Client: My target is an acylphosphatase from Pandoraea: MKSLSSSSPLETVAVRLRGKITGVGYRQAAVREGHLIGVRGWVQALPEGDILAVVQGTPDQVDKMLEWMRHGPPGARVTDFESEIEYTNRRFDRFEQL

My starting antibody Fv is: VH: QVQLQESGPGLVKPSETLSLTCTVSGFPMEYLNIHWVRQAPGKGLEWLGVITYEGVTVYNTPFTSRLTISVDTSKNQFSLKLSSVTAADTAVYYCARSYFGSFDHWGQGTLVTVSS VL: EIVLTQSPDFQSVTPKEKVTITCRASQSVSNKLHWYQQKPDQSPKLLIKNASTLASGIPSRFSGSGSGTDFTLTINSLEAEDAATYYCQQSYSRLITFGQGTKLEIK

Backbone model:
């Protein structure tokens, strides 16, 4: 058998975003989109209005999910978006709203 | 205000172990990823590895057999050990904090010379 | 490993001119590309984060653009104090890499 590395390493990325994202169903839409793309992790709203998330998947999956998160569902306006690779051994089995 | 400061001996003999310490202040350690980056004289920046507060490490591929990065949470200190050094390991060594991918805080750097 | 290749390696420039430095990644890094300035005997200083966002305290003559594999750092009107070496860095991978550097000198 030709030995090809058959798996992309999983990446875990932390996300913080701000903007006009309350009252537009952002977290619910993010869970639906995360499921469609196949990422794992979670999304959470903070009391001050920020969204925090952790997104785990292949590099391609993570890229697609983060690109969606920059825009969000109709009615959202994301004005500040930051992400950082998360150095963790934790594995997630779903993408859920916290 | 976050501050990072490297310390350690400036001269190390070939084949021995280079040991450095990075002391961090002004920031809760629970949110720190500390990177080590070096720069040989007249050369570019070379990333060595990273450690989290929980002690999870990732090392750059050429260094996986020689490099150990550790944390002492009781002292707010991060350490680097590089074994079996040669003249090629002569460099300024930096510790740096990452924030969402970029290095927004750097130590002043410390020169380590590997010489007989 | 994601290789970052900067161009040019060296440039001698006249004050007030526009300067452009490029960084090309061997594969897409999305917008996870950051720029640093390093003056002699100093630590690197963050200039641009996430391809185009100016870091705190950095003069507006600096700007960044690009995504994917091709990125540009621009200095619109060079000042004498901008003589330094400039580096790009990607954070798309768990393994961080830097470009080889671009040295700017004043004529």
């Amino acid at each position: 058998m030709k030995s090809l590395s058959s798996s992309s390493p999983l990446e875990t990325v932390a996300v913080r975003l701000r903007g006009k994202i309350t009252g537009v169903g952002y977290r619910q839409a993010a869970v639906r989109e995360g499921h469609l793309i196949g990422v794992r992790g979670w999304v959470q709203a903070l009391p001050e209005g920020d969204i925090l998330a952790v997104v785990q998947g292949t590099p391609d999956q993570v890229d697609k999910m983060l690109e969606w998160m920059r825009h969000g569902p109709p009615g959202a306006r994301v004005t500040d978006f930051e992400s950082e690779i998360e150095y963790t051994n934790r594995r997630f089995d779903r993408f859920e709203q916290l | 205000q976050v501050q990072l400061q490297e310390s350690g001996p400036g001269l190390v003999k070939p084949s021995e172990t280079l040991s450095l310490t990075c002391t961090v202040s002004g920031f809760p350690m629970e949110y720190l990823n500390i990177h080590w980056v070096r720069q040989a004289p007249g050369k570019g920046l070379e990333w060595l590895g990273v450690i989290t507060y929980e002690g999870v490490t990732v090392y750059n591929t050429p260094f996986t057999s020689r490099l150990t990065i550790s944390v002492d949470t009781s002292k707010n200190q991060f350490s680097l050990k590089l074994s079996s050094v040669t003249a090629a390991d002569t460099a300024v060594y930096y510790c740096a904090r990452s924030y969402f991918g970029s290095f927004d805080h750097w130590g002043q750097g410390t020169l380590v010379t590997v010489s007989s | 490993e994601i290789v970052l290749t900067q161009s040019p390696d060296f440039q001698s420039v006249t004050p007030k001119e526009k300067v452009t430095i490029t960084c090309r990644a061997s594969q897409s890094v999305s917008n996870k590309l950051h720029w640093y300035q390093q003056k002699p005997d100093q630590s690197p200083k963050l200039l641009i984060k996430n391809a185009s966002t100016l870091a705190s305290g950095i003069p507006s003559r600096f700007s960044g653009s690009g995504s994917g594999t091709d990125f540009t750092l621009t200095i619109n009107s060079l000042e004498a104090e901008d003589a330094a070496t400039y580096y790009c860095q990607q954070s798309y991978s768990r393994l961080i890499t830097f470009g080889q550097g671009t040295k700017l000198e004043i004529k």

Where do they meet?

Consultant: Mostly along the target's strand from E82 to I85. Numbering each chain sequentially, VH F100 lies across that strand and target A14 to R16, while VH V50, T52, V56 and V58 gather around target Y87. The VL loops reach the target's helical D63 and R70. All structures and binding outcomes here are predicted, not measured. The starting design is our first reference.

Client: I'm worried VL K49V, N50V and Y92R together might wreck binding. Should I be?

Consultant: No, predicted binding is about the same, and the reference stays. VL R92 replaces tyrosine's hydrogen bond and packing at target D63 with salt bridges to D63 and E11, plus a hydrogen bond to the P59 backbone. However, VL V49 gives up the salt bridge to target E82, and VH F100 loses some packing. The gains and losses may cancel.

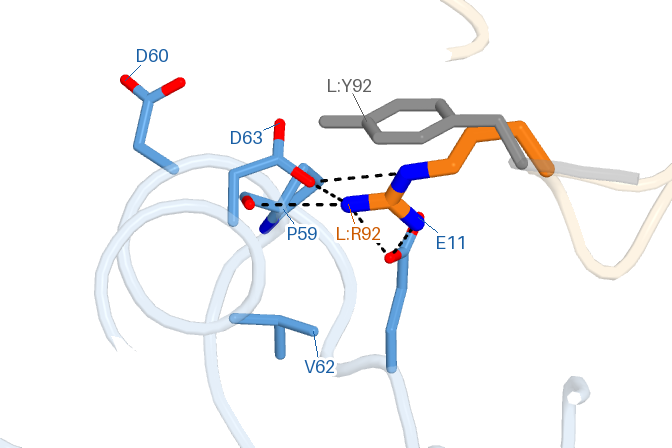
VL Y92R near target E11, P59 and D63, with the old side chain gray, the new one orange and target residues blue. These views use one predicted model apiece and draw its polar contacts as dashes; some don't hold up in repeat predictions, and the text doesn't count them.

Client: Does VH F100L impair binding?

Consultant: Yes, modelled binding is weaker. The phenylalanine rests against target A14 to R16 and E82 to E84, and its backbone hydrogen-bonds to E84. Leucine may be too small to cover that surface, though this mutant has no reliable structure to show it.

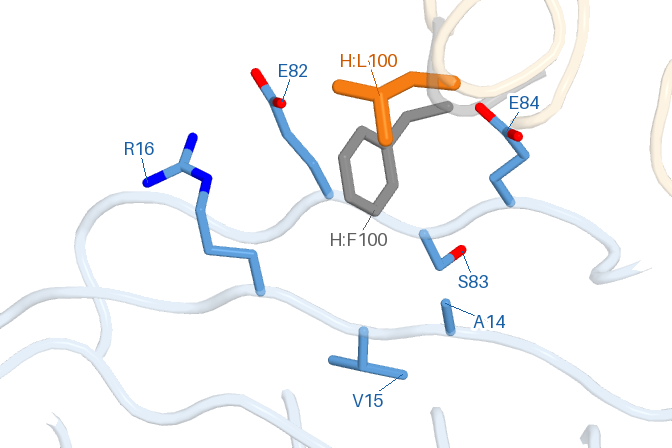
VH F100L beside target A14 to R16 and E82 to E84.

Client: True or false: VH F100R strengthens binding.

Consultant: False; binding is expected to weaken. Arginine might seem suited to target E82 and E84, but the patch also includes R16, and a flexible, charged chain probably substitutes poorly for a flat ring. Its placement is too uncertain to assign contacts.

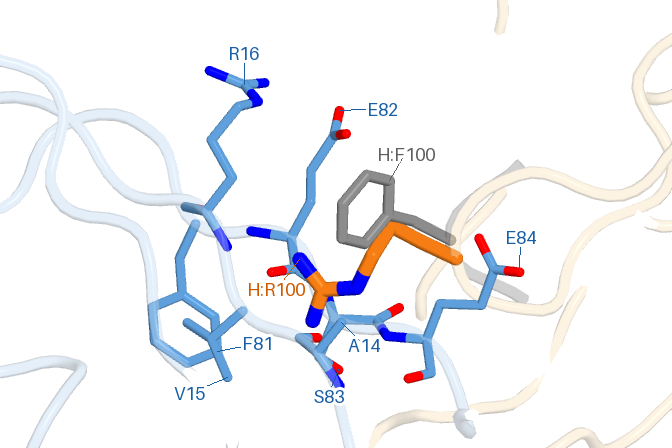
VH F100R laid onto the reference pose, with target A14 to R16 and F81 to E84.

Client: Should I worry that VL N31T, K32N and Y92K might wreck binding?

Consultant: No, they should enhance it greatly, and this mutant becomes the reference. VL N32 keeps a hydrogen bond to target S83 while removing a positive charge beside R70. VL K92 forms a salt bridge with target D63 in place of tyrosine's neutral contacts. VL T31 only grazes target R70, where asparagine has a hydrogen bond, but new bonds link VH S98 to target E84 and VL N50 to target E82. Better charge matching is a likely explanation, though no single change can take the credit.

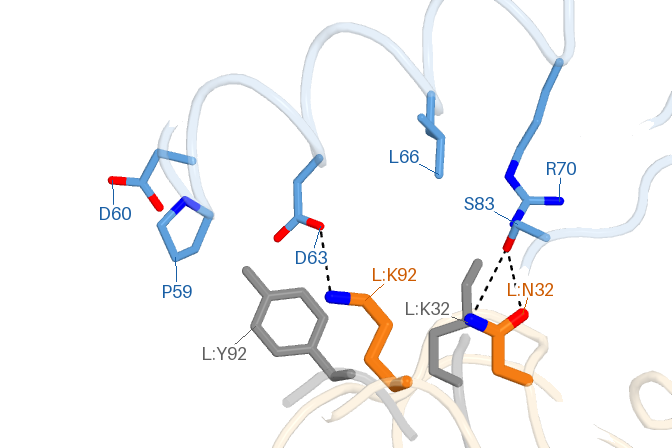
VL K32N and Y92K with target D63, R70 and S83.

Client: Do VH V58L with VL S30E and K49L impair binding?

Consultant: Yes, predicted binding drops. VH L58 adds target L4 and S6 to its Y87 contact, and VL E30 turns a hydrogen bond with target R70 into a salt bridge. But E30 also sits near the target's negative D63, VL L49 loses a faint contact with target E82, and VL N50 loses its bond there. Those costs may outweigh the extra packing.

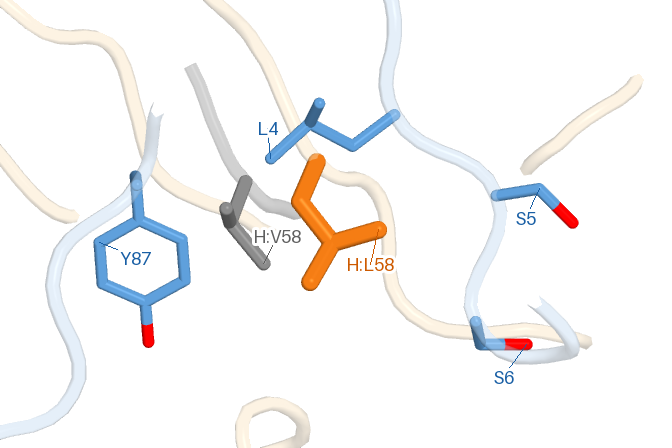
VH V58L with target L4, S5, S6 and Y87.

Client: True or false: VL N32L, N50H and R94K strengthen binding.

Consultant: False; computed binding gets weaker. VL L32 cannot make asparagine's side-chain hydrogen bond to target S83, and VL H50 leans on target E82 instead of bonding to it. VL K94 keeps arginine's contacts with target I85 and Y87, so the two lost hydrogen bonds are the likelier cause.

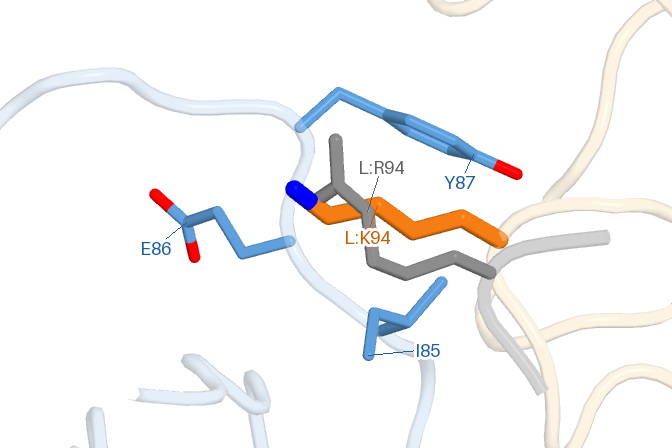
VL R94K with target I85, E86 and Y87.

Client: I'm worried VL S91Y might wreck binding. Should I be?

Consultant: Yes, binding is predicted to worsen sharply. Serine just brushes target I85, and tyrosine merely brushes S83 as well. VL N50 shifts its hydrogen bond from target E82 to the F81 backbone. The ring may crowd the loop, but the contacts don't explain so large a loss.

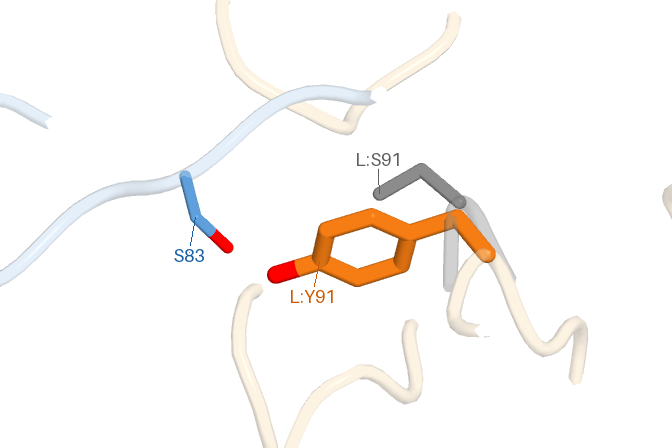
VL S91Y beside target S83.

Client: Does VL T31Y impair binding?

Consultant: No, it improves predicted binding and joins the reference. Threonine hardly reaches target R70, whereas tyrosine lies against it, plausibly because an aromatic face suits arginine's flat, charged end. The VH G101 backbone also gains a hydrogen bond to target E84.

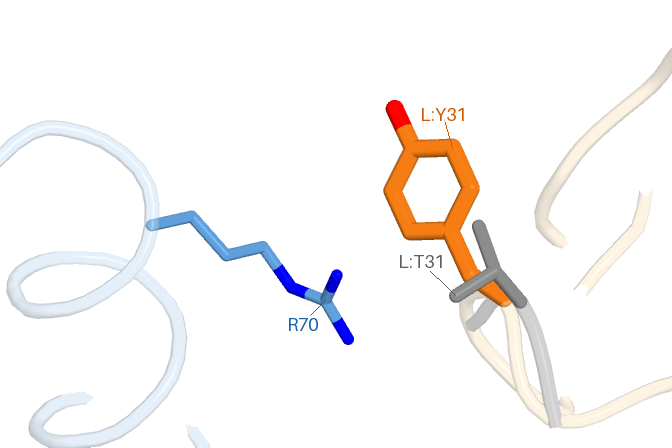
VL T31Y beside target R70.

Client: True or false: VL K92F strengthens binding.

Consultant: False; modelled binding gets much weaker. The salt bridge to target D63 gives way to glancing contacts with D63 and I85. Hydrogen bonds from VL N32 to the target S83 backbone and from VL N50 to target E82 also go. This lone change suggests that positive charge matters opposite D63.

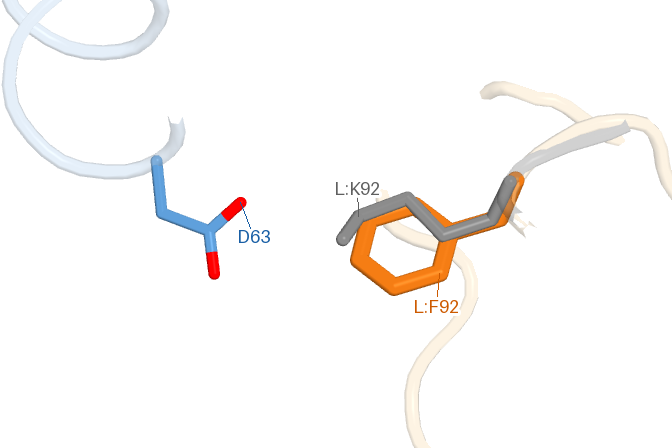
VL K92F beside target D63.

Client: Should I worry about VH G101V hurting binding?

Consultant: Yes, binding is expected to worsen. The backbone bond to target E84 survives, but neighbouring VH F100 comes away from target E82 and S83, and VL N50 loses its E82 bond. Glycine probably allows a loop shape that branched valine disturbs.

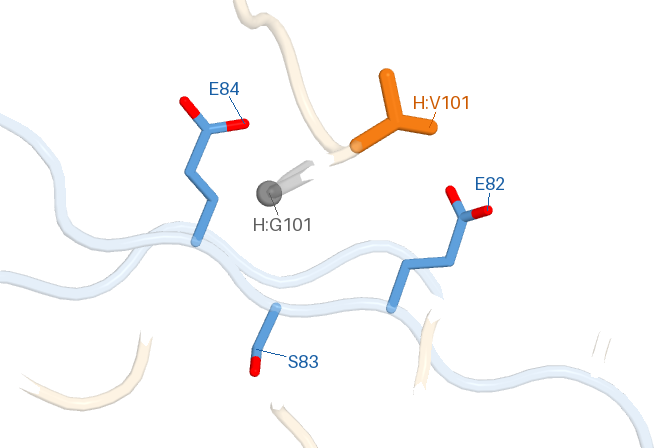
VH G101V with target E82, S83 and E84.

Client: Does VH G101H impair binding?

Consultant: Yes, severely, by the prediction. Histidine keeps the backbone bond to target E84 and adds packing and a hydrogen bond at E82. Yet VH F100 again loses target E82 and S83, and VL R94 loses target I85. The new contacts seem to come at the expense of more useful ones.

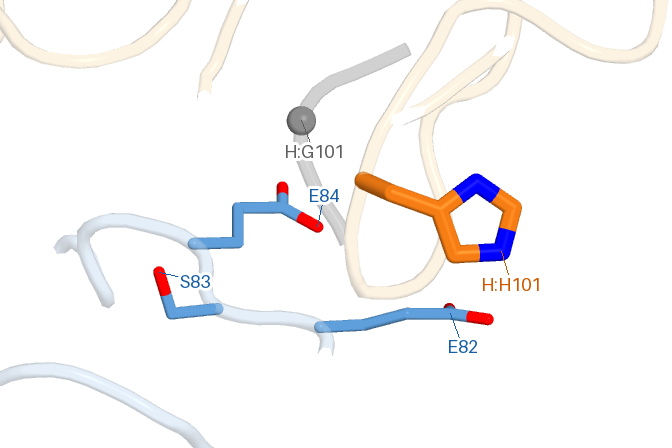
VH G101H with target E82, S83 and E84.

Client: True or false: VH V56M and G101N with VL Y31W strengthen binding.

Consultant: False; predicted binding falls steeply. VH M56 trades target Y87 for N89, while VL W31 still lies against target R70. VH N101 touches target E84 and bonds to the S83 backbone, but lacks glycine's backbone bond to E84. VH S98, VL N32 and VL N50 each lose a hydrogen bond. Replacing the glycine is a reasonable suspect, though the changes aren't separated here.

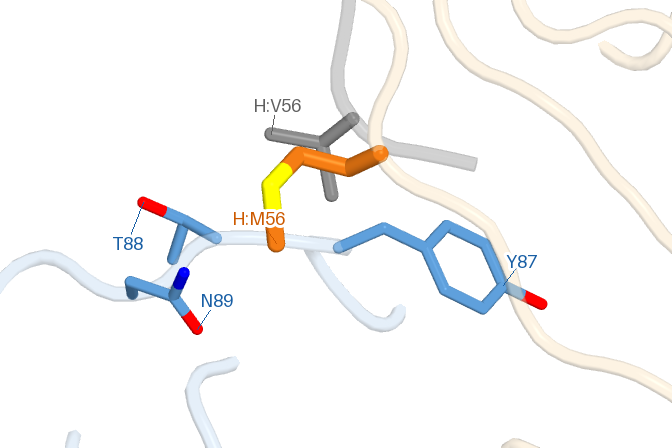
VH V56M with target Y87, T88 and N89.

Client: I'm worried VL Y31N, N32K and R94K might wreck binding. Should I be?

Consultant: Yes, computed binding is far worse. VL N31 gives up the ring's packing on target R70, and VL K32, though still bonded to target S83, puts a positive charge near R70. VL K94 preserves arginine's contacts, so the trouble probably centres on R70.

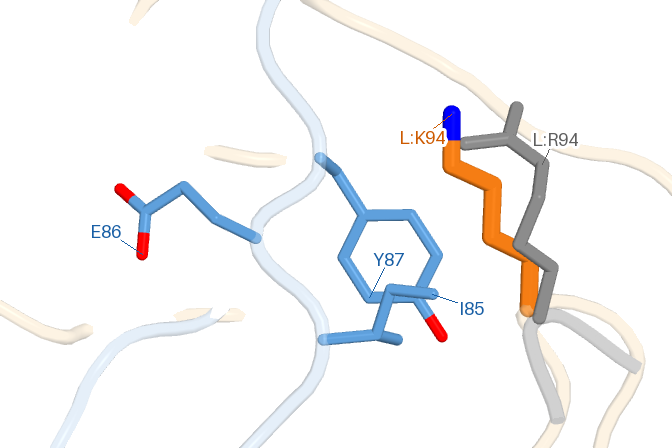
VL R94K with target I85, E86 and Y87.

Client: Do VH Y99F with VL Y31S and N32K impair binding?

Consultant: Yes, binding is predicted to suffer greatly. In the reference, VH Y99 only skims target R16, E82 and E84, while VL Y31 and N32 engage target R70 and S83. The mutant can't be placed reliably, so I can only infer that losing the VL ring and restoring the lysine hurts again.

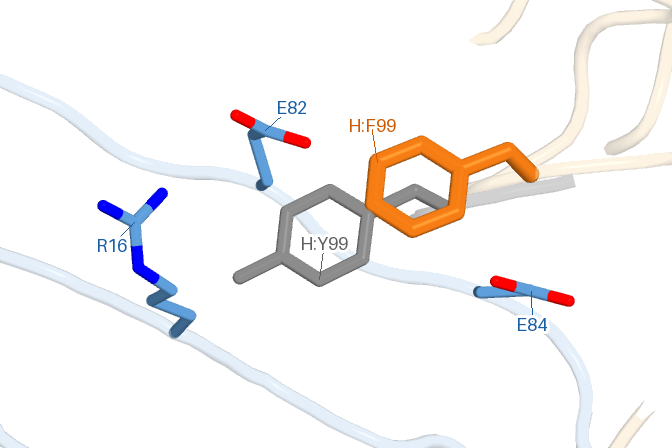
VH Y99F with target R16, E82 and E84.

Client: True or false: VH F100W strengthens binding.

Consultant: True, modelled binding improves, making this the reference. Tryptophan keeps phenylalanine's packing and backbone bond to target E84, and also reaches target L52. VH Y99 gains a hydrogen bond to target R16, although VL R94 loses its backbone bond to target Y87. Given the leucine and arginine results, this patch appears to favor a broad aromatic surface.

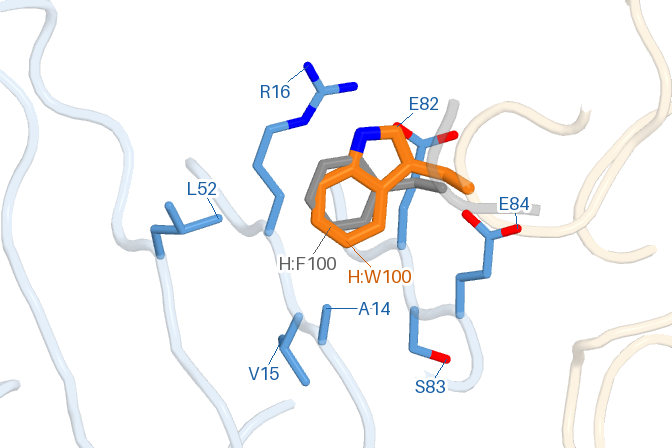
VH F100W with target A14 to R16, L52 and E82 to E84.

Client: Which design ranks best overall?

Consultant: The one carrying VH F100W and VL N31Y, K32N and Y92K relative to the start. It is predicted to bind far better, with a confidently modelled interface: VH: QVQLQESGPGLVKPSETLSLTCTVSGFPMEYLNIHWVRQAPGKGLEWLGVITYEGVTVYNTPFTSRLTISVDTSKNQFSLKLSSVTAADTAVYYCARSYWGSFDHWGQGTLVTVSS VL: EIVLTQSPDFQSVTPKEKVTITCRASQSVSYNLHWYQQKPDQSPKLLIKNASTLASGIPSRFSGSGSGTDFTLTINSLEAEDAATYYCQQSKSRLITFGQGTKLEIK

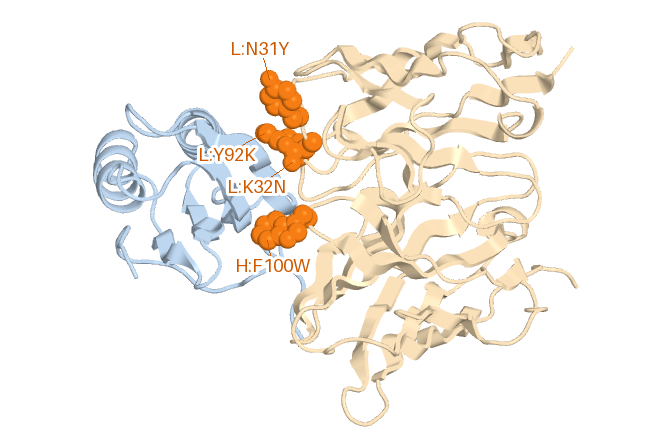
The final complex, with the target pale blue, the binder pale orange and side chains that differ from the start as orange spheres.

Client: So what does this target want from a binder?

Consultant: The predictions favor a large aromatic at VH 100, spanning the target's strands, with glycine beside it at VH 101. Facing the helix, they favor tyrosine at VL 31 against target R70 and lysine at VL 92 opposite target D63. Polar residues at VL 50, VL 32 and VH 98 hydrogen-bond to target E82, S83 and E84 respectively, while compact VH side chains at 50, 52, 56 and 58 surround target Y87.

They disfavor leucine or arginine at VH 100, added bulk at VH 101 or VL 91, and phenylalanine at VL 92. Combined changes also suggest avoiding positive charge near target R70 from VL 32, or negative charge near target D63 from VL 30.